Tuning an antibody Fv against a bacterial dUTP diphosphatase

The surface this antibody covers on bacterial dUTP diphosphatase is a patch of beta strands edged by loops. Acidic and basic side chains dot it, with valines, threonines, a leucine and a histidine among them. Every structure and outcome here comes from computation, and none from experiment.

The target: MEQPRVMRLHEAALLPTRAHEWDAGWDVHADETVVIRPGETVKVRTGIAVGVPVGQVCDVRSRSGLASRGVVVANSPGTIDAGYVGEVCVLLHNQVRELHRVNRGDRIAQLVFLPINTTPLREVNALDESERGGAGFGSTGK

The starting Fv: VH: QVQLQQPGTELVKPGASVKLSCKASGYTFTNHDMHWVKQRPGQGLEWIGHIDPEELVSNYNEKFKRMATLTVDKSSSTAYMQLSSLTSEDSAVYYCARESASGPNLLDYWGQGTSVTVSS VL: EIQMTQTTSSLSASLGDRVTISCRASQDIENRLNWYQQKPDGTVKLLIYYANKLQSGVPSRFSGSGSGTDYSLTISNLEQEDIATYFCQQSFMQGTTFGGGTKLEIK

Folding the sequences together gives this model.
């Protein structure tokens, strides 16, 4: 499987890190300081770009410590496809009633690289009978 | 060559709204946040807010949150700021400015500014 | 918010002079300090970013220095085209703020 690549967009940017060699997640760092108000979603730049190999995807996932305090990665741009070469940005959402301060250099999300199936979807008229508990996946259309 | 084009002047009546435009060229519009900055005559610069033209996420200076709305039109590479319920204190030059890839909140290219005059 | 202070509101100098403009932040901004030039016609250009990095296309007679809370812009060998107002800006936090500006005039 081809190795993912990473690039600093400026000399002061922090590369993603992981605590253990076998950890799936690479912690990514804030390149700016921001206060996130209750219910607010902000885009936080990271100062890095990643190269995702064809046949893989890069997820931008919440860190459990931040999530337990009510600060989560919003759904977008939580997916980095092969061919994207722009800066990794993290959309952080504050679910709680208190202000949350992100300081430059804080670990704000984790990157996870996964193999994916890139074969096209094939439309069918029926699915296997053992799967029909969901009743007519190909026949209902809703 | 990066350019941000703004109309030169707008004359507006008190209590009305105005929608200011900023047409970008010479770069990929969706790759850079757009910022808006106010300057009253003979005074300094005051940040209004910014918008990510790809994700459509915007954040505002609290002072302007109730009167300013930032939008974009990706197809025309144009950023907009609507200012509502204008008073004479809102007479100013309003700049759009592009955020640099070199760092957050760094404004590397500026429009010429639109002079808004609020008078009866 | 982070307050940016330029205590000198206007400054007069002669052609060929070396001029220094100061800027102070209300807290440490980790060199996220930028300088902008506003010409009399209203045109604004970035000169210096990250305290001391020269923006592409800006003459080398412009330089920046400082750290922490105290920063300076220096213009060596002052030229007629340098008549402008100079603003510092902190880019450390979202919710960026500017100094009050220093107007430079040629005697």
């Amino acid at each position: 499987m081809e190795q993912p690549r990473v690039m600093r967009l400026h000399e002061a940017a922090l590369l993603p890190t992981r605590a253990h060699e076998w950890d799936a997640g690479w912690d990514v760092h804030a390149d700016e300081t921001v206060v996130i108000r209750p219910g607010e979603t902000v885009k936080v730049r990271t100062g890095i770009a990643v190269g995702v190999p064809v046949g893989q995807v890069c997820d931008v996932r919440s860190r459990s410590g931040l999530a337990s305090r009510g600060v989560v990665v919003a759904n977008s741009p939580g997916t980095i496809d092969a061919g994207y070469v722009g800066e990794v940005c993290v959309l952080l959402h504050n679910q709680v009633r208190e202000l949350h301060r992100v300081n430059r250099g804080d670990r704000i999300a984790q990157l996870v690289f996964l193999p994916i199936n890139t074969t096209p979807l094939r439309e069918v008229n029926a699915l296997d009978e053992s799967e029909r508990g969901g009743a007519g996946f190909g026949s209902t259309g809703k | 060559q990066v350019q941000l084009q703004q109309p030169g002047t707008e004359l507006v009546k008190p209590g009305a709204s105005v929608k200011l435009s900023c047409k970008a060229s010479g770069y990929t519009f969706t790759n850079h946040d757009m910022h808006w900055v106010k300057q009253r005559p003979g005074q300094g610069l005051e940040w209004i807010g910014h918008i990510d033209p790809e994700e459509l996420v915007s954040n505002y200076n609290e002072k302007f949150k109730r009167m300013a709305t930032l939008t974009v039109d990706k197809s025309s590479s144009t950023a907009y700021m609507q200012l509502s319920s204008l008073t004479s204190e809102d007479s100013a030059v309003y700049y759009c400015a592009r955020e640099s890839a070199s760092g957050p909140n760094l404004l590397d290219y500026w429009g010429q500014g639109t002079s808004v005059t609020v008078s009866s | 918010e982070i307050q940016m202070t330029q205590t000198t509101s206007s400054l007069s100098a002669s052609l060929g002079d070396r001029v220094t403009i100061s800027c102070r932040a209300s807290q440490d901004i980790e060199n996220r300090l930028n300088w902008y030039q506003q010409k009399p016609d209203g045109t604004v250009k970035l000169l210096i970013y990250y305290a001391n990095k020269l923006q592409s296309g800006v003459p080398s007679r412009f330089s920046g220095s400082g750290s922490g809370t105290d920063y300076s812009l220096t213009i060596s060998n002052l030229e007629q085209e340098d008549i402008a107002t100079y603003f510092c800006q902190q880019s450390f936090m979202q919710g960026t703020t500017f100094g009050g500006g220093t107007k430079l005039e040629i005697k």

Antibody residues carry H: for the heavy chain or L: for the light chain, and target residues have no prefix. Numbering runs sequentially along each chain.

In the starting model, CDR-H3 holds Arg45 with a salt bridge from H:Glu99 and hydrogen bonds from its backbone. H:Asp33 and H:Asp52 pair with Lys43, while CDR-L3 lies along Glu32, Thr33 and Val34. A script makes each variant from the best design so far, the incumbent, and the two are compared.

The first variant, H:Ser102Thr + L:Tyr50Phe, comes out ahead in the prediction. L:Tyr50 only grazed His10, whereas phenylalanine, lacking the hydroxyl, rests against it. H:Thr102 stays peripheral, brushing Leu9 as well as His10 and Arg45. Closer ring packing is a plausible cause, though the two mutations are not separated. Both enter the incumbent.

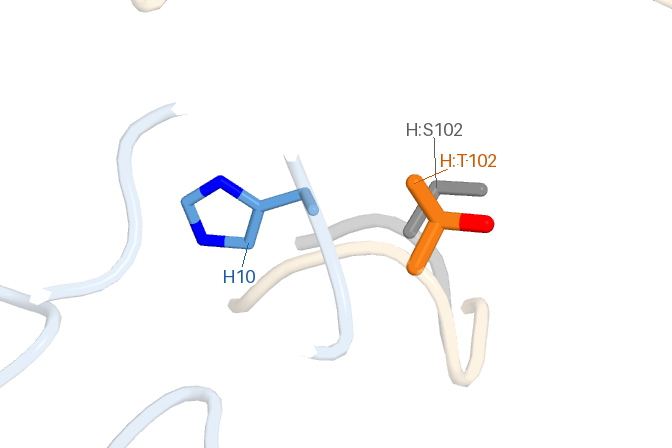
H:Ser102Thr beside His10, with the old side chain gray, the new one orange and target residues blue. Only one of the repeated predictions is pictured each time, with dashes for its possible hydrogen bonds; the text counts only contacts that most of the models share.

With H:Ala101Ser + L:Met93Tyr, predicted binding is much weaker. H:Ser101 keeps the backbone bond to Arg45, and the tyrosine extends methionine's contact with Thr33 to Val34 and Val35. However, Glu32 loses its hydrogen bond from H:Asn105 and its packing against L:Gln94, which may outweigh the added coverage.

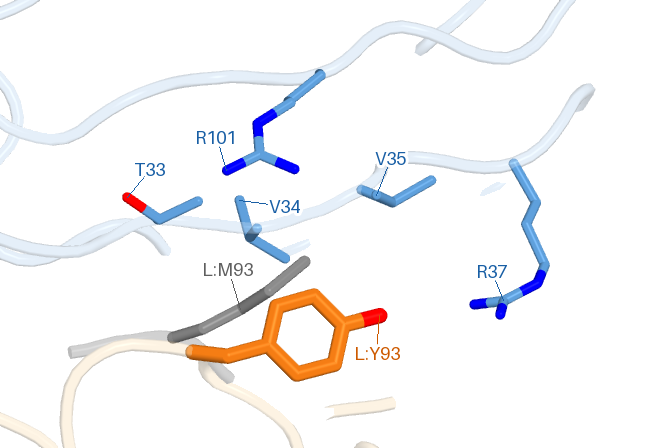
L:Met93Tyr with Thr33, Val34, Val35, Arg37 and Arg101.

H:Pro104Ser + L:Met93Phe comes out far behind in the prediction. The proline sat against Asp31, Glu32 and Arg45, and the methionine against Thr33. This variant cannot be placed reliably on the target, so there are no new contacts to explain the result.

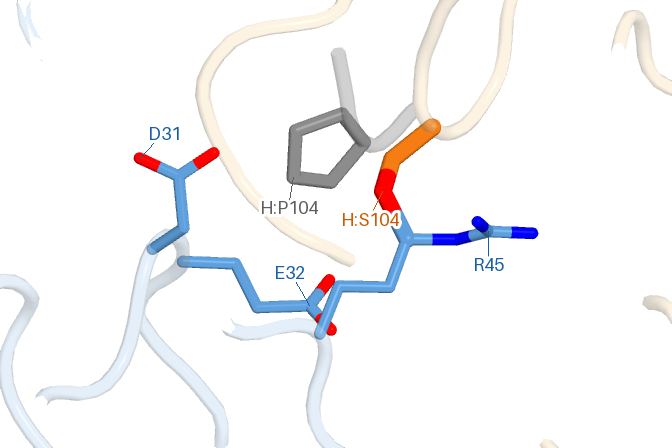
H:Pro104Ser among Asp31, Glu32 and Arg45.

For H:Glu99Tyr + L:Arg32His, the prediction is much weaker binding. The tyrosine still touches Arg45 and bonds to Glu87, but a neutral ring cannot replace the salt bridge. The backbone bonds to Arg45 from H:Ser100, H:Ala101 and H:Gly103 also vanish. In CDR-L1, histidine stays against Arg104 but gives up the incumbent's salt bridge to Asp31. Either lost charge pair could matter.

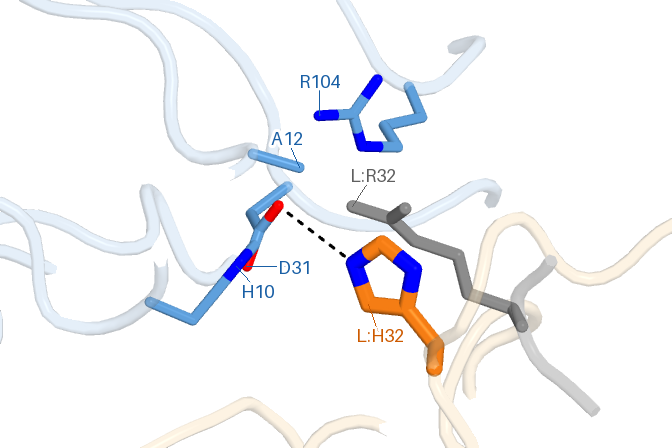
L:Arg32His with His10, Ala12, Asp31 and Arg104.

H:Pro104His + L:Lys53Arg falls far behind in the prediction. The arginine preserves lysine's salt bridge to Glu11. The histidine trades proline's contact with Glu32 for a bond to Glu87, and the same backbone bonds to Arg45 disappear. Proline's rigid ring probably helps hold CDR-H3 in the shape that makes them.

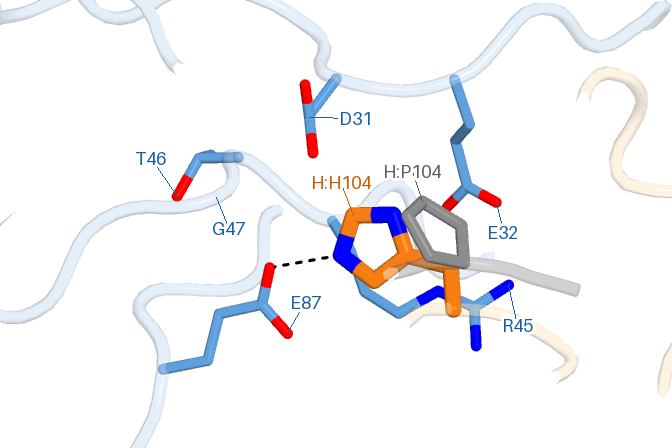
H:Pro104His near Asp31, Glu32, Arg45 and Glu87.

L:Met93Tyr alone makes predicted binding much weaker. The ring again spreads from Thr33 onto Val34 and Val35, and neighboring L:Gln94 again loses its packing on Glu32. This mutation is therefore enough for a large setback without H:Ala101Ser, perhaps because its bulk shifts CDR-L3.

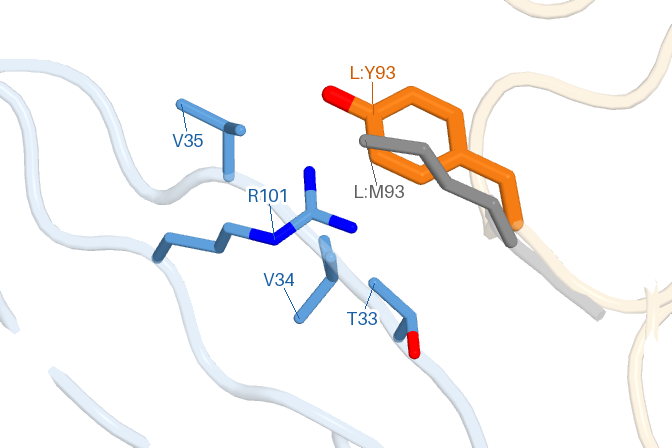
L:Met93Tyr beside Thr33, Val34, Val35 and Arg101.

Next, L:Phe92Tyr + L:Gln94Ser comes out far behind in the prediction. Tyrosine meets Thr33 just as phenylalanine did. Serine keeps the backbone bond to Thr33 and the contact with Val34, but lacks glutamine's hydrogen bonds to Glu32 and the Lys43 backbone. H:Asn105 also lets go of Glu32. Serine's shorter reach looks the likelier cause.

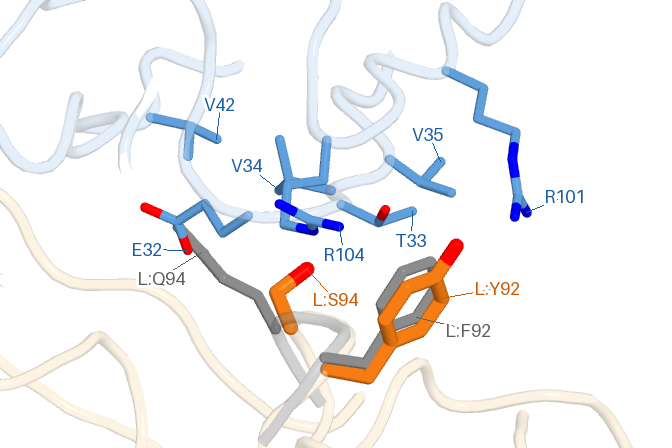
L:Phe92Tyr + L:Gln94Ser with Glu32, Thr33, Val34 and nearby target residues.

H:Glu99Asp + H:Gly103Pro gives weaker predicted binding. The shorter acid retains the salt bridge to Arg45 but no longer lies against it. Proline reaches His10, yet the backbone bonds to Arg45 from its own position and from H:Ser100 are gone. Keeping the charge is apparently not enough when the fit around this arginine loosens.

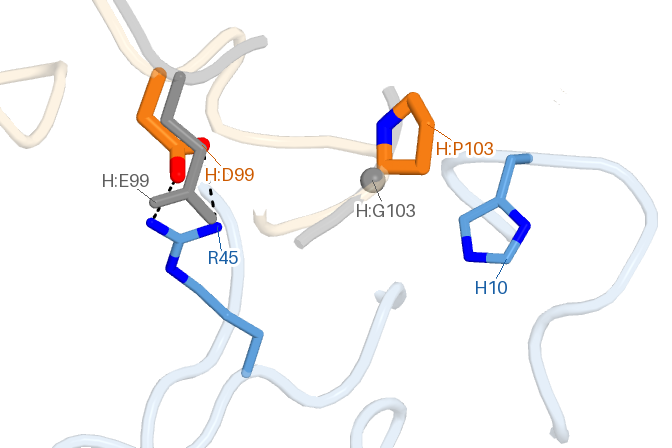
H:Glu99Asp + H:Gly103Pro beside His10 and Arg45.

H:Asn105Tyr + L:Met93His lands far behind in the prediction. Rings replace both the asparagine that bonded to Glu32 and the flexible methionine on Thr33. The modelled complex is too uncertain to show what either does.

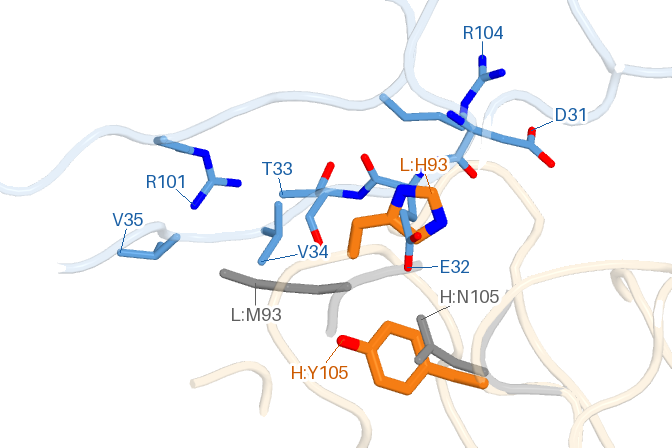
H:Asn105Tyr + L:Met93His laid onto the incumbent's pose, near Asp31, Glu32, Thr33 and Val34.

With H:Asp52Asn + H:Pro104Glu, predicted binding is much weaker, and no dependable binding position emerges. The pair removes a charge that met Lys43 and puts an acid where proline touched Asp31 and Glu32. Lost attraction and new repulsion are reasonable guesses, but no contacts confirm them.

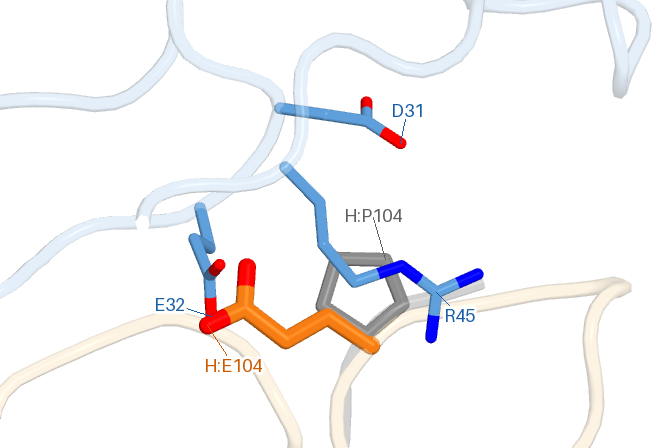
H:Pro104Glu overlaid on the incumbent's pose, with Asp31, Glu32 and Arg45.

L:Met93Gln + L:Gln94Ser comes out far behind in the prediction. L:Gln93 stays on Thr33 and adds a hydrogen bond to Arg101, but serine again forfeits the bonds to Glu32 and Lys43. H:Asn105 loses Glu32 too, and L:Arg32 loses its salt bridge to Asp31. Suspicion of the serine grows, though it has not been tested alone.

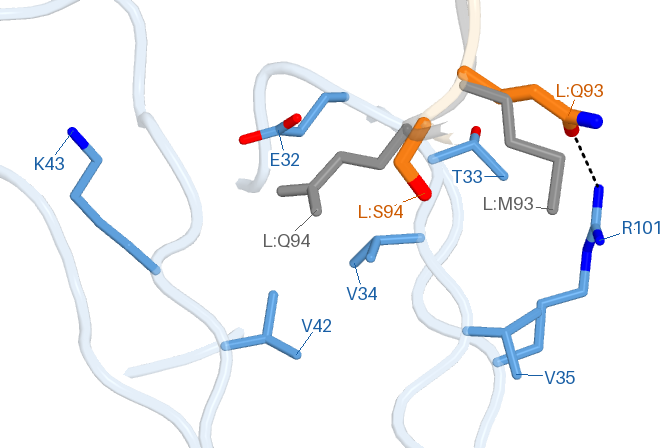
L:Met93Gln + L:Gln94Ser near Glu32, Thr33, Val34, Lys43 and Arg101.

H:Gly103Phe alone makes predicted binding stronger. Phenylalanine keeps glycine's backbone bond to Arg45 and lays its ring on His10, while L:Phe50 switches from His10 to Ala12. The gain comes despite a lost salt bridge between L:Arg32 and Asp31. Proline here also reached His10, so the advantage seems to lie in doing so without releasing Arg45. This variant becomes the incumbent.

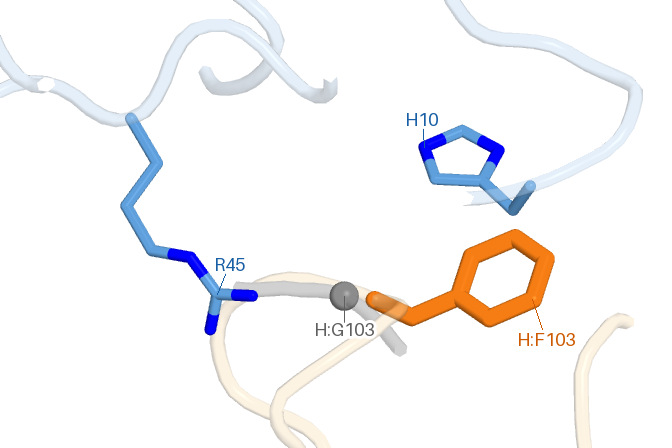
H:Gly103Phe with His10 and Arg45.

H:Ser100Asp + H:Pro104Gly drops far behind in the prediction. The aspartate retains its position's backbone bond to Arg45. Glycine, however, leaves Asp31 and Glu32 and hardly reaches Arg45, while H:Phe103 and H:Asn105 lose their bonds to Arg45 and Glu32, respectively. This again suggests that proline supplies both packing and loop shape.

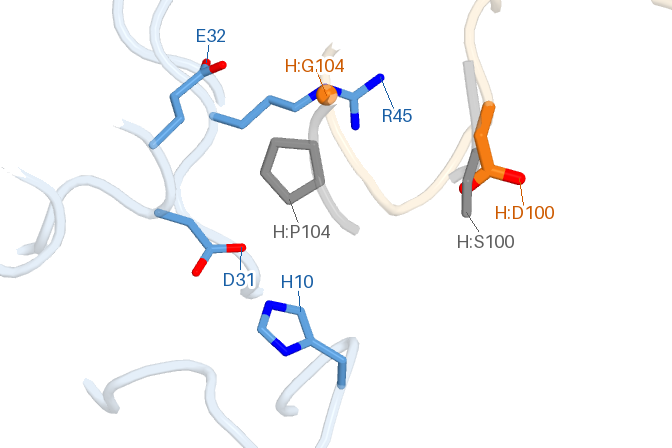
H:Ser100Asp + H:Pro104Gly with His10, Asp31, Glu32 and Arg45.

H:Glu55Ile + L:Phe92Leu comes out ahead in the prediction. In CDR-H2, glutamate only skimmed Leu91, whereas isoleucine settles against it, a natural hydrophobic match. Nearby, H:Asn59 gains bonds to Glu40 and the Thr41 backbone. L:Leu92 keeps the backbone bond to Thr33 but moves its packing from Thr33 to Arg104. Either mutation could be responsible, and both are kept.

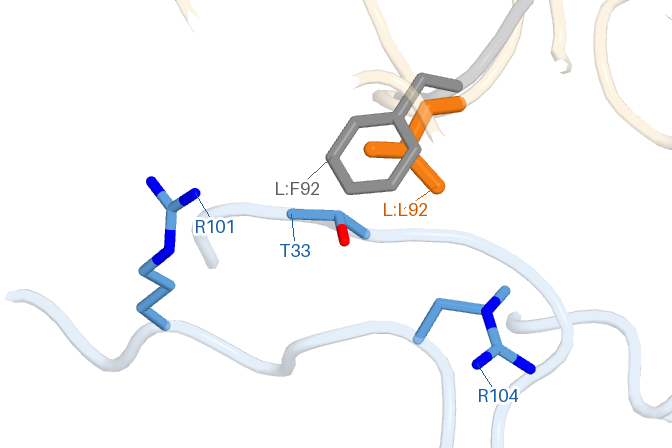
L:Phe92Leu beside Thr33, Arg101 and Arg104.

The best design overall is H:Glu55Ile + H:Ser102Thr + H:Gly103Phe + L:Tyr50Phe + L:Phe92Leu. Its interface is modelled with confidence, and its predicted binding is much stronger than that of the starting Fv.

Its sequence: VH: QVQLQQPGTELVKPGASVKLSCKASGYTFTNHDMHWVKQRPGQGLEWIGHIDPEILVSNYNEKFKRMATLTVDKSSSTAYMQLSSLTSEDSAVYYCARESATFPNLLDYWGQGTSVTVSS VL: EIQMTQTTSSLSASLGDRVTISCRASQDIENRLNWYQQKPDGTVKLLIYFANKLQSGVPSRFSGSGSGTDYSLTISNLEQEDIATYFCQQSLMQGTTFGGGTKLEIK

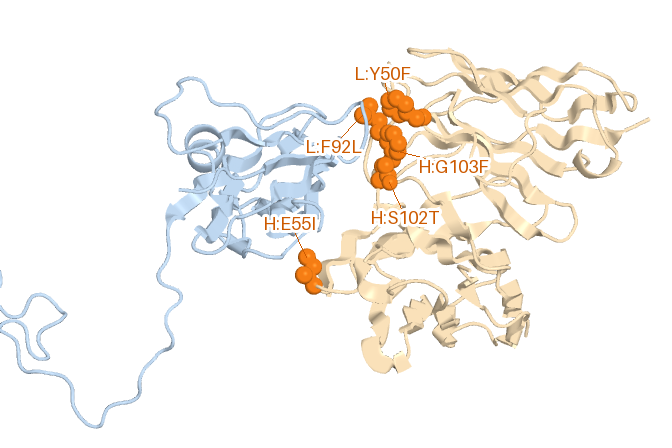
The final complex, with the target pale blue, the antibody pale orange and side chains that differ from the start as orange spheres.

The predictions favor a binder that preserves the polar network around Arg45 and Glu32. That means glutamate at H:99, proline at H:104, a CDR-H3 backbone bonded to Arg45, and amide side chains at H:105 and L:94. The acids facing Lys43 also remain, though their role is less tested. Around this core, the favored designs add nonpolar packing: an aromatic ring at H:103 on His10 and, with support only from paired mutations, isoleucine at H:55, phenylalanine at L:50 and leucine at L:92.

The predictions argue against replacing H:Pro104, shortening L:Gln94, or exchanging L:Met93 for a ring, most clearly tyrosine. Above all, they disfavor new contacts that come at the expense of those with Arg45 or Glu32.